# Side-chain changes in a minibinder against a YbhB/YbcL family protein

The target is a YbhB/YbcL family Raf kinase inhibitor-like protein from Microbacteriaceae.

Target sequence: MENGVDGNDELSKERHDMKLSSTDFEDGGQLDTRHGKKFDNVSPQLAWTDLPSGTGSLALTMIDTDPVARGYVHWFVDGIPPVDREFHSGDGGAVPVGRELTAYAGPFPPSGTHEYVFTLYALDPSAPELSAKTTANELPRVVAGHVLATSELKVNFTNPNS

Starting binder sequence: QKEKKAKEELEIAKSLKRLLKALMKTSAKMFIILDKLRDKAREKGMSPEVIKAIRKIMKAVNKAWRAFRSMAKRLRKMIKKLRKELAKRRQ

Computed backbone of the complex, before any changes:
């Protein structure tokens, strides 16, 4: 029997293998205050691996998903070359690759704890070029039909004055 | 004749698209190398001038990659238009 399961299983596995991770926090964990807007405003380290074959570019979003925040966008980068690599801690505001459509602005929940979701999109080469005014909330609609995979990373930030 | 010109333009556009794809791949590999150099320079405590030079080169490669990608998108549209033109029979 060849090195393989049938082609259907391998295709499904490839679509689910892309992984977004960080050395600054665990998925579902707590983000240190140095990443907060009112503190050092340092973007966290993010790394991505196992991109789908045929990826033309990547896009990254960071959104406050708490209902109070109404989908506030904290970071949005598009046009990232499709290679396994990372943003180092602090690359936000002056990323070495891609285009920041929304420059990193760290968490600043008014009180308590909010959850922030980082989403990495692998886009095919035919995905439309985004306008400079495109918001991260519009991204799924604008690139509909061109998303090869997504990976999410979730983190909490607590206002230390609450 | 229009059809002959469209065929020649299609072949040139395909060749340019292949060239742009190769340039994009090379640029992407350069990002990996430059990022590893930046990591090593930070780890070894290299001067801010060295780290800034690496960042300037990364920004230049980023700008080039984005331009190649934009050009490739325009060529895809041109190829699509030329194929439609060729699919239409002329009298």
């Amino acid at each position: 029997m060849e090195n393989g399961v049938d082609g259907n299983d391998e295709l499904s596995k490839e679509r689910h293998d892309m992984k977004l991770s960080s050395t600054d926090f665990e998925d579902g964990g707590q983000l240190d205050t140095r990443h907060g807007k009112k503190f050092d405003n340092v973007s966290p380290q993010l790394a991505w691996t196992d991109l789908p074959s045929g990826t033309g570019s990547l896009a990254l979003t960071m959104i406050d998903t708490d209902p109070v925040a109404r989908g506030y966008v904290h970071w949005f980068v598009d046009g990232i070359p499709p290679v396994d690599r990372e943003f180092h801690s602090g690359d936000g505001g002056a990323v070495p690759v891609g285009r920041e459509l929304t420059a990193y602005a760290g968490p600043f929940p008014p009180s308590g704890t909010h959850e922030y979701v980082f989403t990495l999109y692998a886009l095919d080469p035919s995905a439309p070029e985004l306008s400079a005014k495109t918001t991260a909330n519009e991204l799924p609609r604008v690139v509909a039909g061109h998303v090869l995979a997504t990976s999410e990373l979730k983190v909490n930030f607590t206002n230390p004055n609450s | 004749q229009k059809e002959k010109k469209a065929k020649e333009e299609l072949e040139i556009a395909k060749s340019l698209k292949r060239l742009l794809k190769a340039l994009m791949k090379t640029s992407a590999k350069m990002f990996i190398i430059l990022d590893k150099l930046r990591d090593k320079a930070r780890e070894k405590g290299m001067s801010p001038e060295v780290i800034k030079a690496i960042r300037k080169i990364m920004k230049a490669v980023n700008k080039a990659w984005r331009a190649f990608r934009s050009m490739a998108k325009r060529l895809r549209k041109m190829i699509k238009k030329l194929r439609k033109e060729l699919a239409k029979r002329r009298q």

All structures and effects on binding described here are computed predictions, not measurements.

## The Pro96 loop and the His88 edge

The first mutant is M58A/N62Q, on the binder's second helix. Met58 rests against target Pro96, while Asn62 lies against target Val97 and hydrogen-bonds to the Gly98 backbone. Predicted binding is far weaker, and the starting design remains the current lead. The mutant cannot be placed reliably on the target. Alanine may leave a gap, or glutamine may be too long, but the two effects cannot be separated.

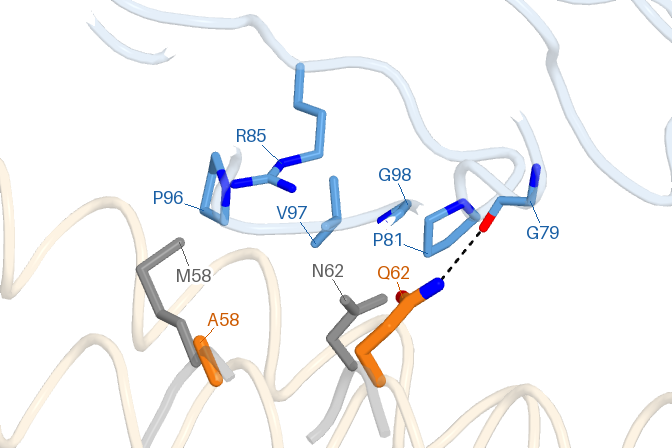
M58A/N62Q near target Pro96, Val97 and Gly98, with old side chains gray, new ones orange and target residues blue. Throughout, dashed lines are the polar contacts of just the one model drawn; only those that persist from model to model count as bonds in the text.

On the first helix, R42L replaces an arginine that only grazes target His88 and Asp91. The change is predicted to be tolerated, without gain, and is not kept. Leucine makes no lasting contact, suggesting that the arginine contributes little.

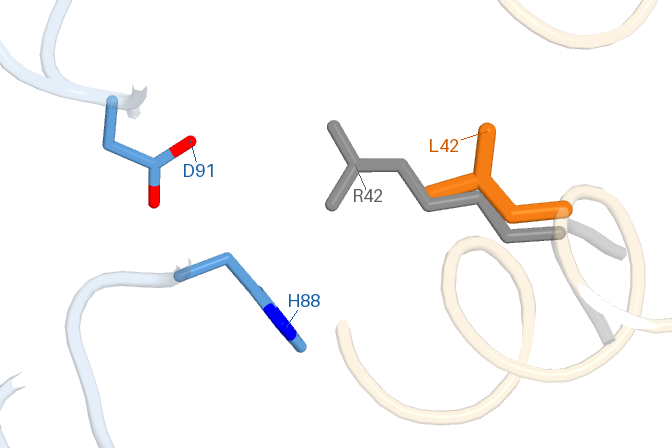
R42L beside target His88 and Asp91.

N62A/R66I removes both the asparagine at target Val97 and Gly98 and an arginine lying against the like-charged target Arg99. The pair is predicted to bind far worse and is dropped. No dependable binding mode emerges, so any relief of charge repulsion is presumably outweighed by lost packing or hydrogen bonding at either position.

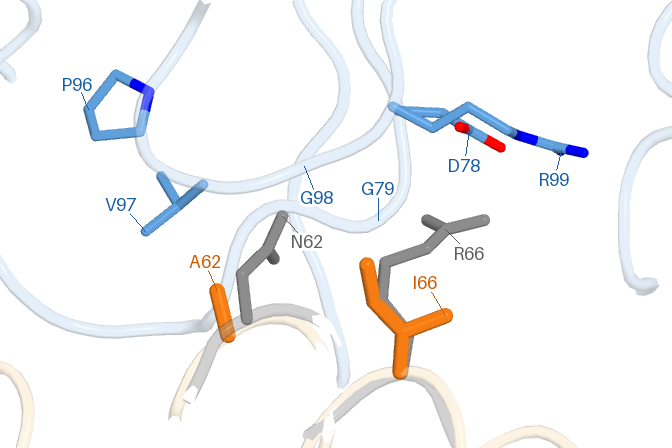
N62A/R66I near target Val97, Gly98 and Arg99.

## The Pro81 surface and neighboring loops

W65T puts threonine in place of a tryptophan that spreads across target Ser57, Gly79, Ile80, Pro81 and Pro82. The predicted effect is strongly negative, and the tryptophan stays. The mutant has no well-defined position on the target, probably because threonine is much too small to cover this proline-rich surface.

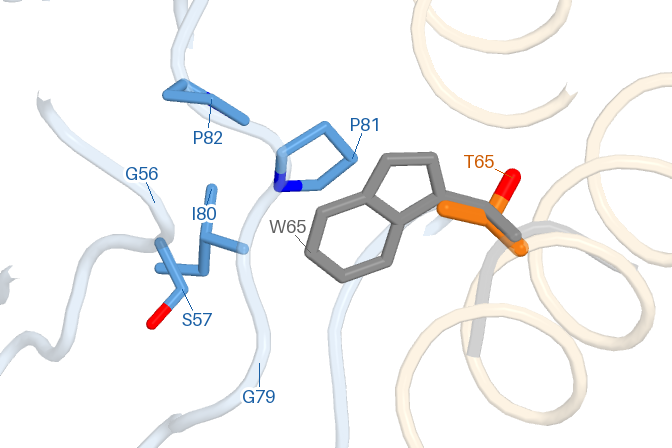
W65T laid onto the earlier design's pose, with target Ser57 and Gly79 through Pro82.

Further along the second helix, K73Q changes a lysine that hydrogen-bonds to the backbone of target Pro125 and Ala127. This mutant is a better predicted binder and becomes the current lead. Glutamine keeps those bonds, and binder Arg76 now also leans on target Ser126. A neutral amide may satisfy the backbone at a lower cost in shedding water than a charged amine.

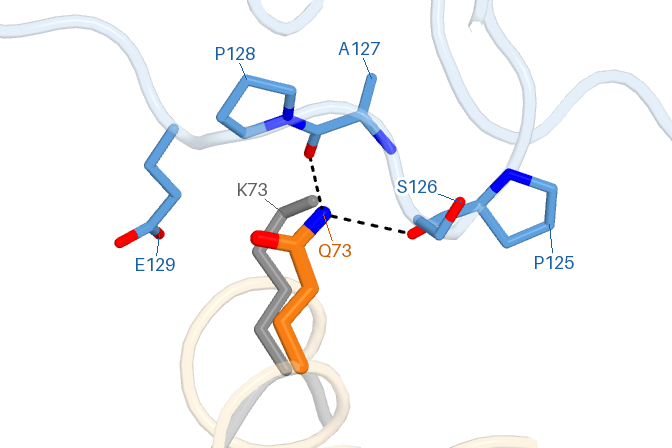
K73Q beside target Pro125, Ser126 and Ala127.

R55E/R66Y replaces two arginines. In the current lead, Arg55 forms a salt bridge with target Asp91 and a hydrogen bond to the Ala94 backbone, while Arg66 lies against target Gly98 and Arg99. The combination is predicted to be very damaging and is discarded. Tyr66 bonds to the backbone of target Gly79 and Gly98, but Glu55 finds no stable partner. Contacts on the first helix also shift, with binder Arg38 leaving target His88. Repulsion between Glu55 and target Asp91 is a plausible cause, though the tyrosine may contribute.

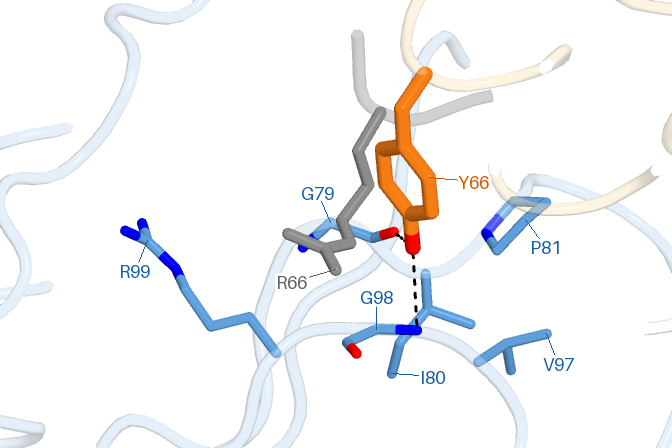
R66Y near target Gly79, Gly98 and Arg99.

K59R alters a lysine that just brushes target Ala94, Val95 and Pro96. Predicted binding is about the same, so lysine is retained. Arginine bonds to the target's Val95 backbone and rests on Pro96, but these added contacts bring no evident benefit.

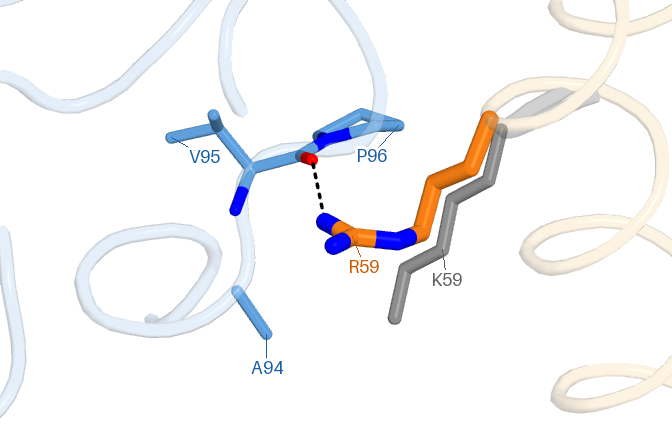
K59R beside target Ala94, Val95 and Pro96.

W65F exchanges the tryptophan over target Ser57 and Gly79 through Pro82 for another aromatic residue. The result is a poorer predicted binder, which is set aside. Phenylalanine holds on to target Pro81 and Pro82 but misses the rest of the patch, and binder Gln73 loses its bond to target Pro125. A single ring seems to do only part of the indole's job.

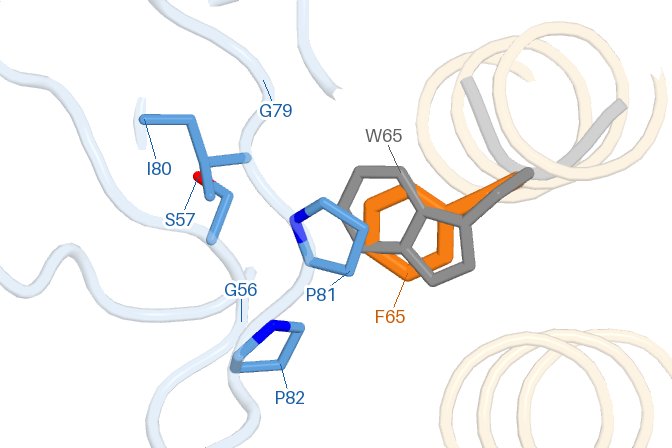
W65F with target Ser57, Gly79, Pro81 and Pro82.

One helical turn away, R69D reverses the charge of an arginine resting on target Ser57. Predicted binding is weaker, and the arginine stays. Aspartate makes no persistent contact. It is probably too short, and its charge may be unwelcome near target Glu129.

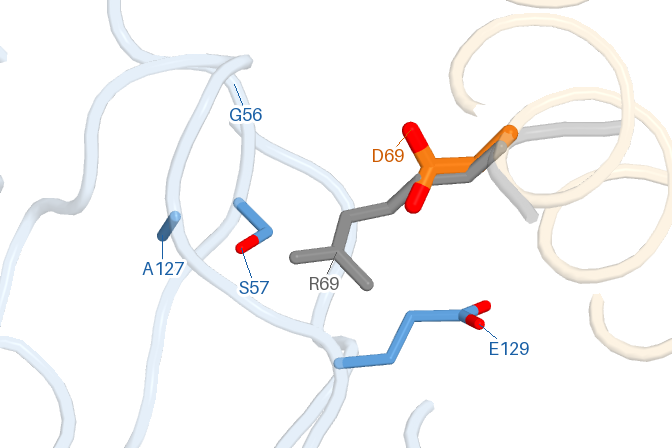
R69D near target Ser57 and Glu129.

## From the Arg85 strand across the central face

F31I changes a phenylalanine on the first helix that touches target Pro81 and Val97. The predicted effect is positive, and Ile31 joins Gln73 in the current lead. Isoleucine keeps the contact with target Val97 and trades Pro81 for Arg85. Binder Arg38 and Arg55 now settle against target Pro96, with which binder Lys59 gains a main-chain hydrogen bond. The smaller hydrophobic side chain may let both helices sit more snugly around that loop.

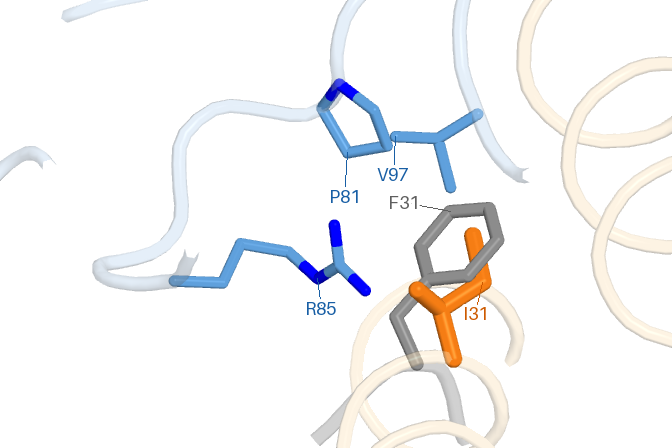
F31I among target Pro81, Arg85 and Val97.

W65L substitutes leucine for the tryptophan, which still spans target Ser57 and Gly79 through Pro82. This mutant is predicted to bind much worse and is not carried forward. As with threonine, no reliable arrangement of the complex appears. Given the milder loss with phenylalanine, the patch seems to need a broad, flat ring rather than hydrophobicity alone.

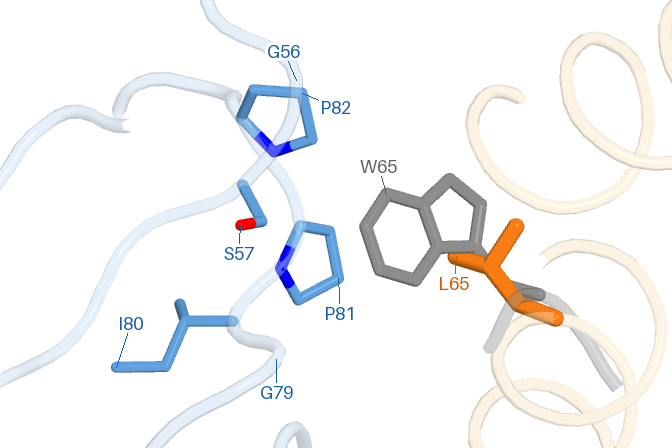
W65L with target Ser57 and Gly79 through Pro82.

N62S/R76S introduces two serines. Asn62 at this point touches target Val97 and bonds to the Gly79 and Gly98 backbone, while Arg76 bonds to the backbone of target Pro125. Together the changes are predicted to be advantageous, and both are kept. Ser62 preserves the Val97 and Gly98 contacts, whereas Ser76 has no regular partner. Binder Asp35 gains a hydrogen bond to target His88, and binder Arg66 comes against target Arg99. A compact polar residue may fit well at position 62, but neither serine is tested alone.

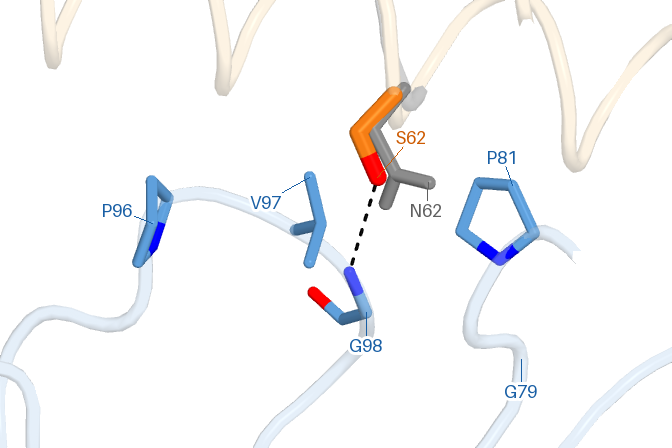
N62S near target Gly79, Val97 and Gly98.

I32V/D39E shortens one side chain and lengthens another. Ile32 touches target Val83 and Arg85. Asp39 forms a salt bridge with target Arg85 and a hydrogen bond to His88, close to the acidic Glu86. Predicted binding is stronger, making this the current lead. Val32 keeps only the Val83 contact, Glu39 simply lies against His88, and binder Ile31 regains contact with target Arg85. Easing the repulsion from target Glu86 may help, but several neighboring contacts are lost too, and the structure does not clearly explain the gain or assign it to either change.

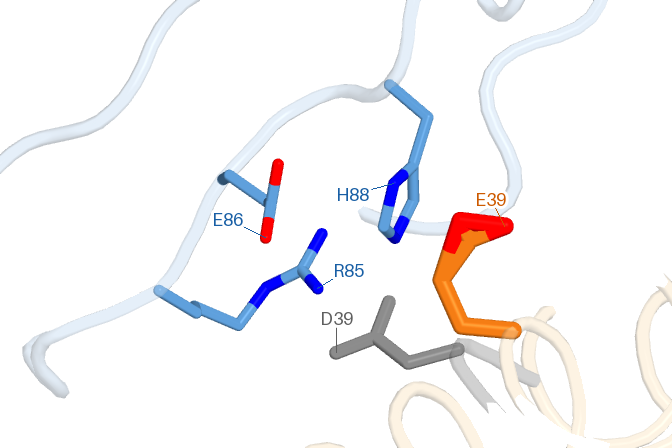
D39E beside target Arg85, Glu86 and His88.

## The outer helices and the rim at Pro96

L16I changes a first-helix leucine that has no sustained contact with the target. The predicted effect is neutral, and the current lead stands. Isoleucine is equally out of reach, which probably accounts for the result.

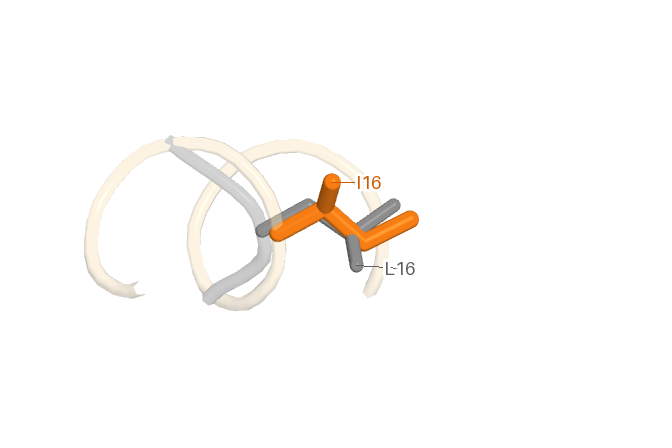
L16I, with no target residue close enough to be drawn.

K81E reverses the charge of a second-helix lysine, also without a target partner. The mutant is predicted to bind about as well and is not adopted. Glutamate stays clear of the target, and although binder Val32 and Asp35 pick up contacts with target Arg85, these appear to matter little.

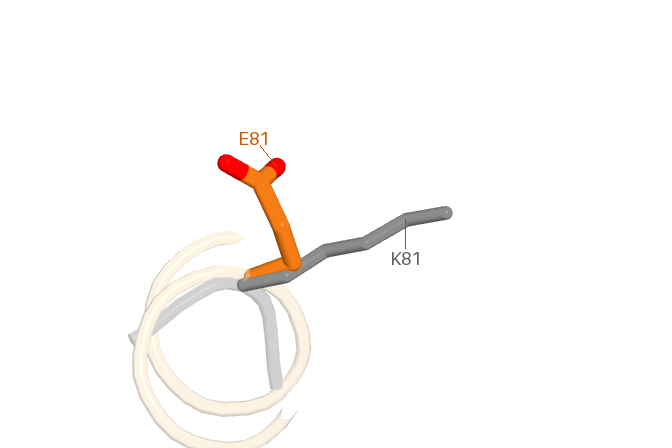
K81E, with no target residue near enough to show.

A6I/K59R changes an alanine away from the interface along with the lysine that now touches target Pro96 and shares a main-chain hydrogen bond with it. Predicted binding is essentially unchanged, and neither change is kept. Ile6 does not engage the target, and Arg59 repeats the lysine's contacts. As with K59R alone, the two basic residues look interchangeable.

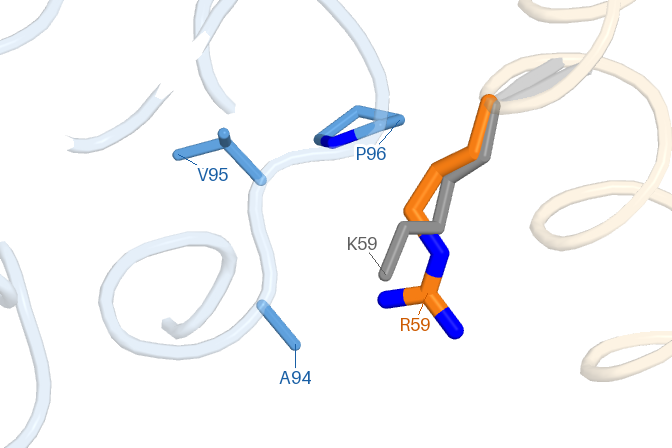
K59R from A6I/K59R, beside target Ala94, Val95 and Pro96.

## The interface as a whole

The best design carries F31I/I32V/D39E/N62S/K73Q/R76S. It is predicted to bind far better than the starting design, with a confidently modelled interface.

Its sequence is: QKEKKAKEELEIAKSLKRLLKALMKTSAKMIVILDKLREKAREKGMSPEVIKAIRKIMKAVSKAWRAFRSMAQRLSKMIKKLRKELAKRRQ

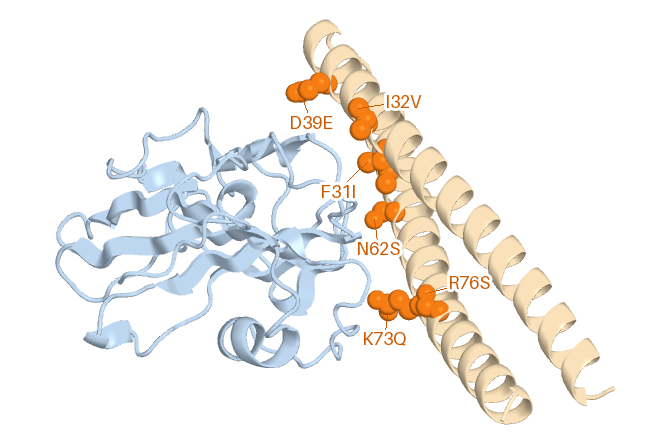
The whole final complex, with the target pale blue, the binder pale orange and side chains that differ from the start as orange spheres.

The predictions favor a binder anchored by tryptophan at position 65, covering target Ser57 and Gly79 through Pro82, with a long arginine beside it at 69. Isoleucine is preferred to phenylalanine at 31, against target Arg85 and Val97. At 73, neutral glutamine is preferred to lysine for bonding to the backbone of target Pro125 and Ala127.

Evidence from paired changes is less direct. Along the target's Ala94 to Arg99 stretch, it supports keeping binder Arg55, Met58 and Arg66, with a small hydrogen-bonding serine at 62, introduced together with serine at 76. On the first helix, it favors valine at 32 against target Val83 and glutamate at 39 against target His88. Binder Asp35 and Arg38 form salt bridges with target Arg85 and Asp91, respectively, although neither is varied.

The predictions argue against shrinking Trp65, placing aspartate at 69, and making the pairs M58A/N62Q, N62A/R66I or R55E/R66Y. The changes tried at binder positions 6, 16, 42, 59 and 81 make little predicted difference, even where they add contacts.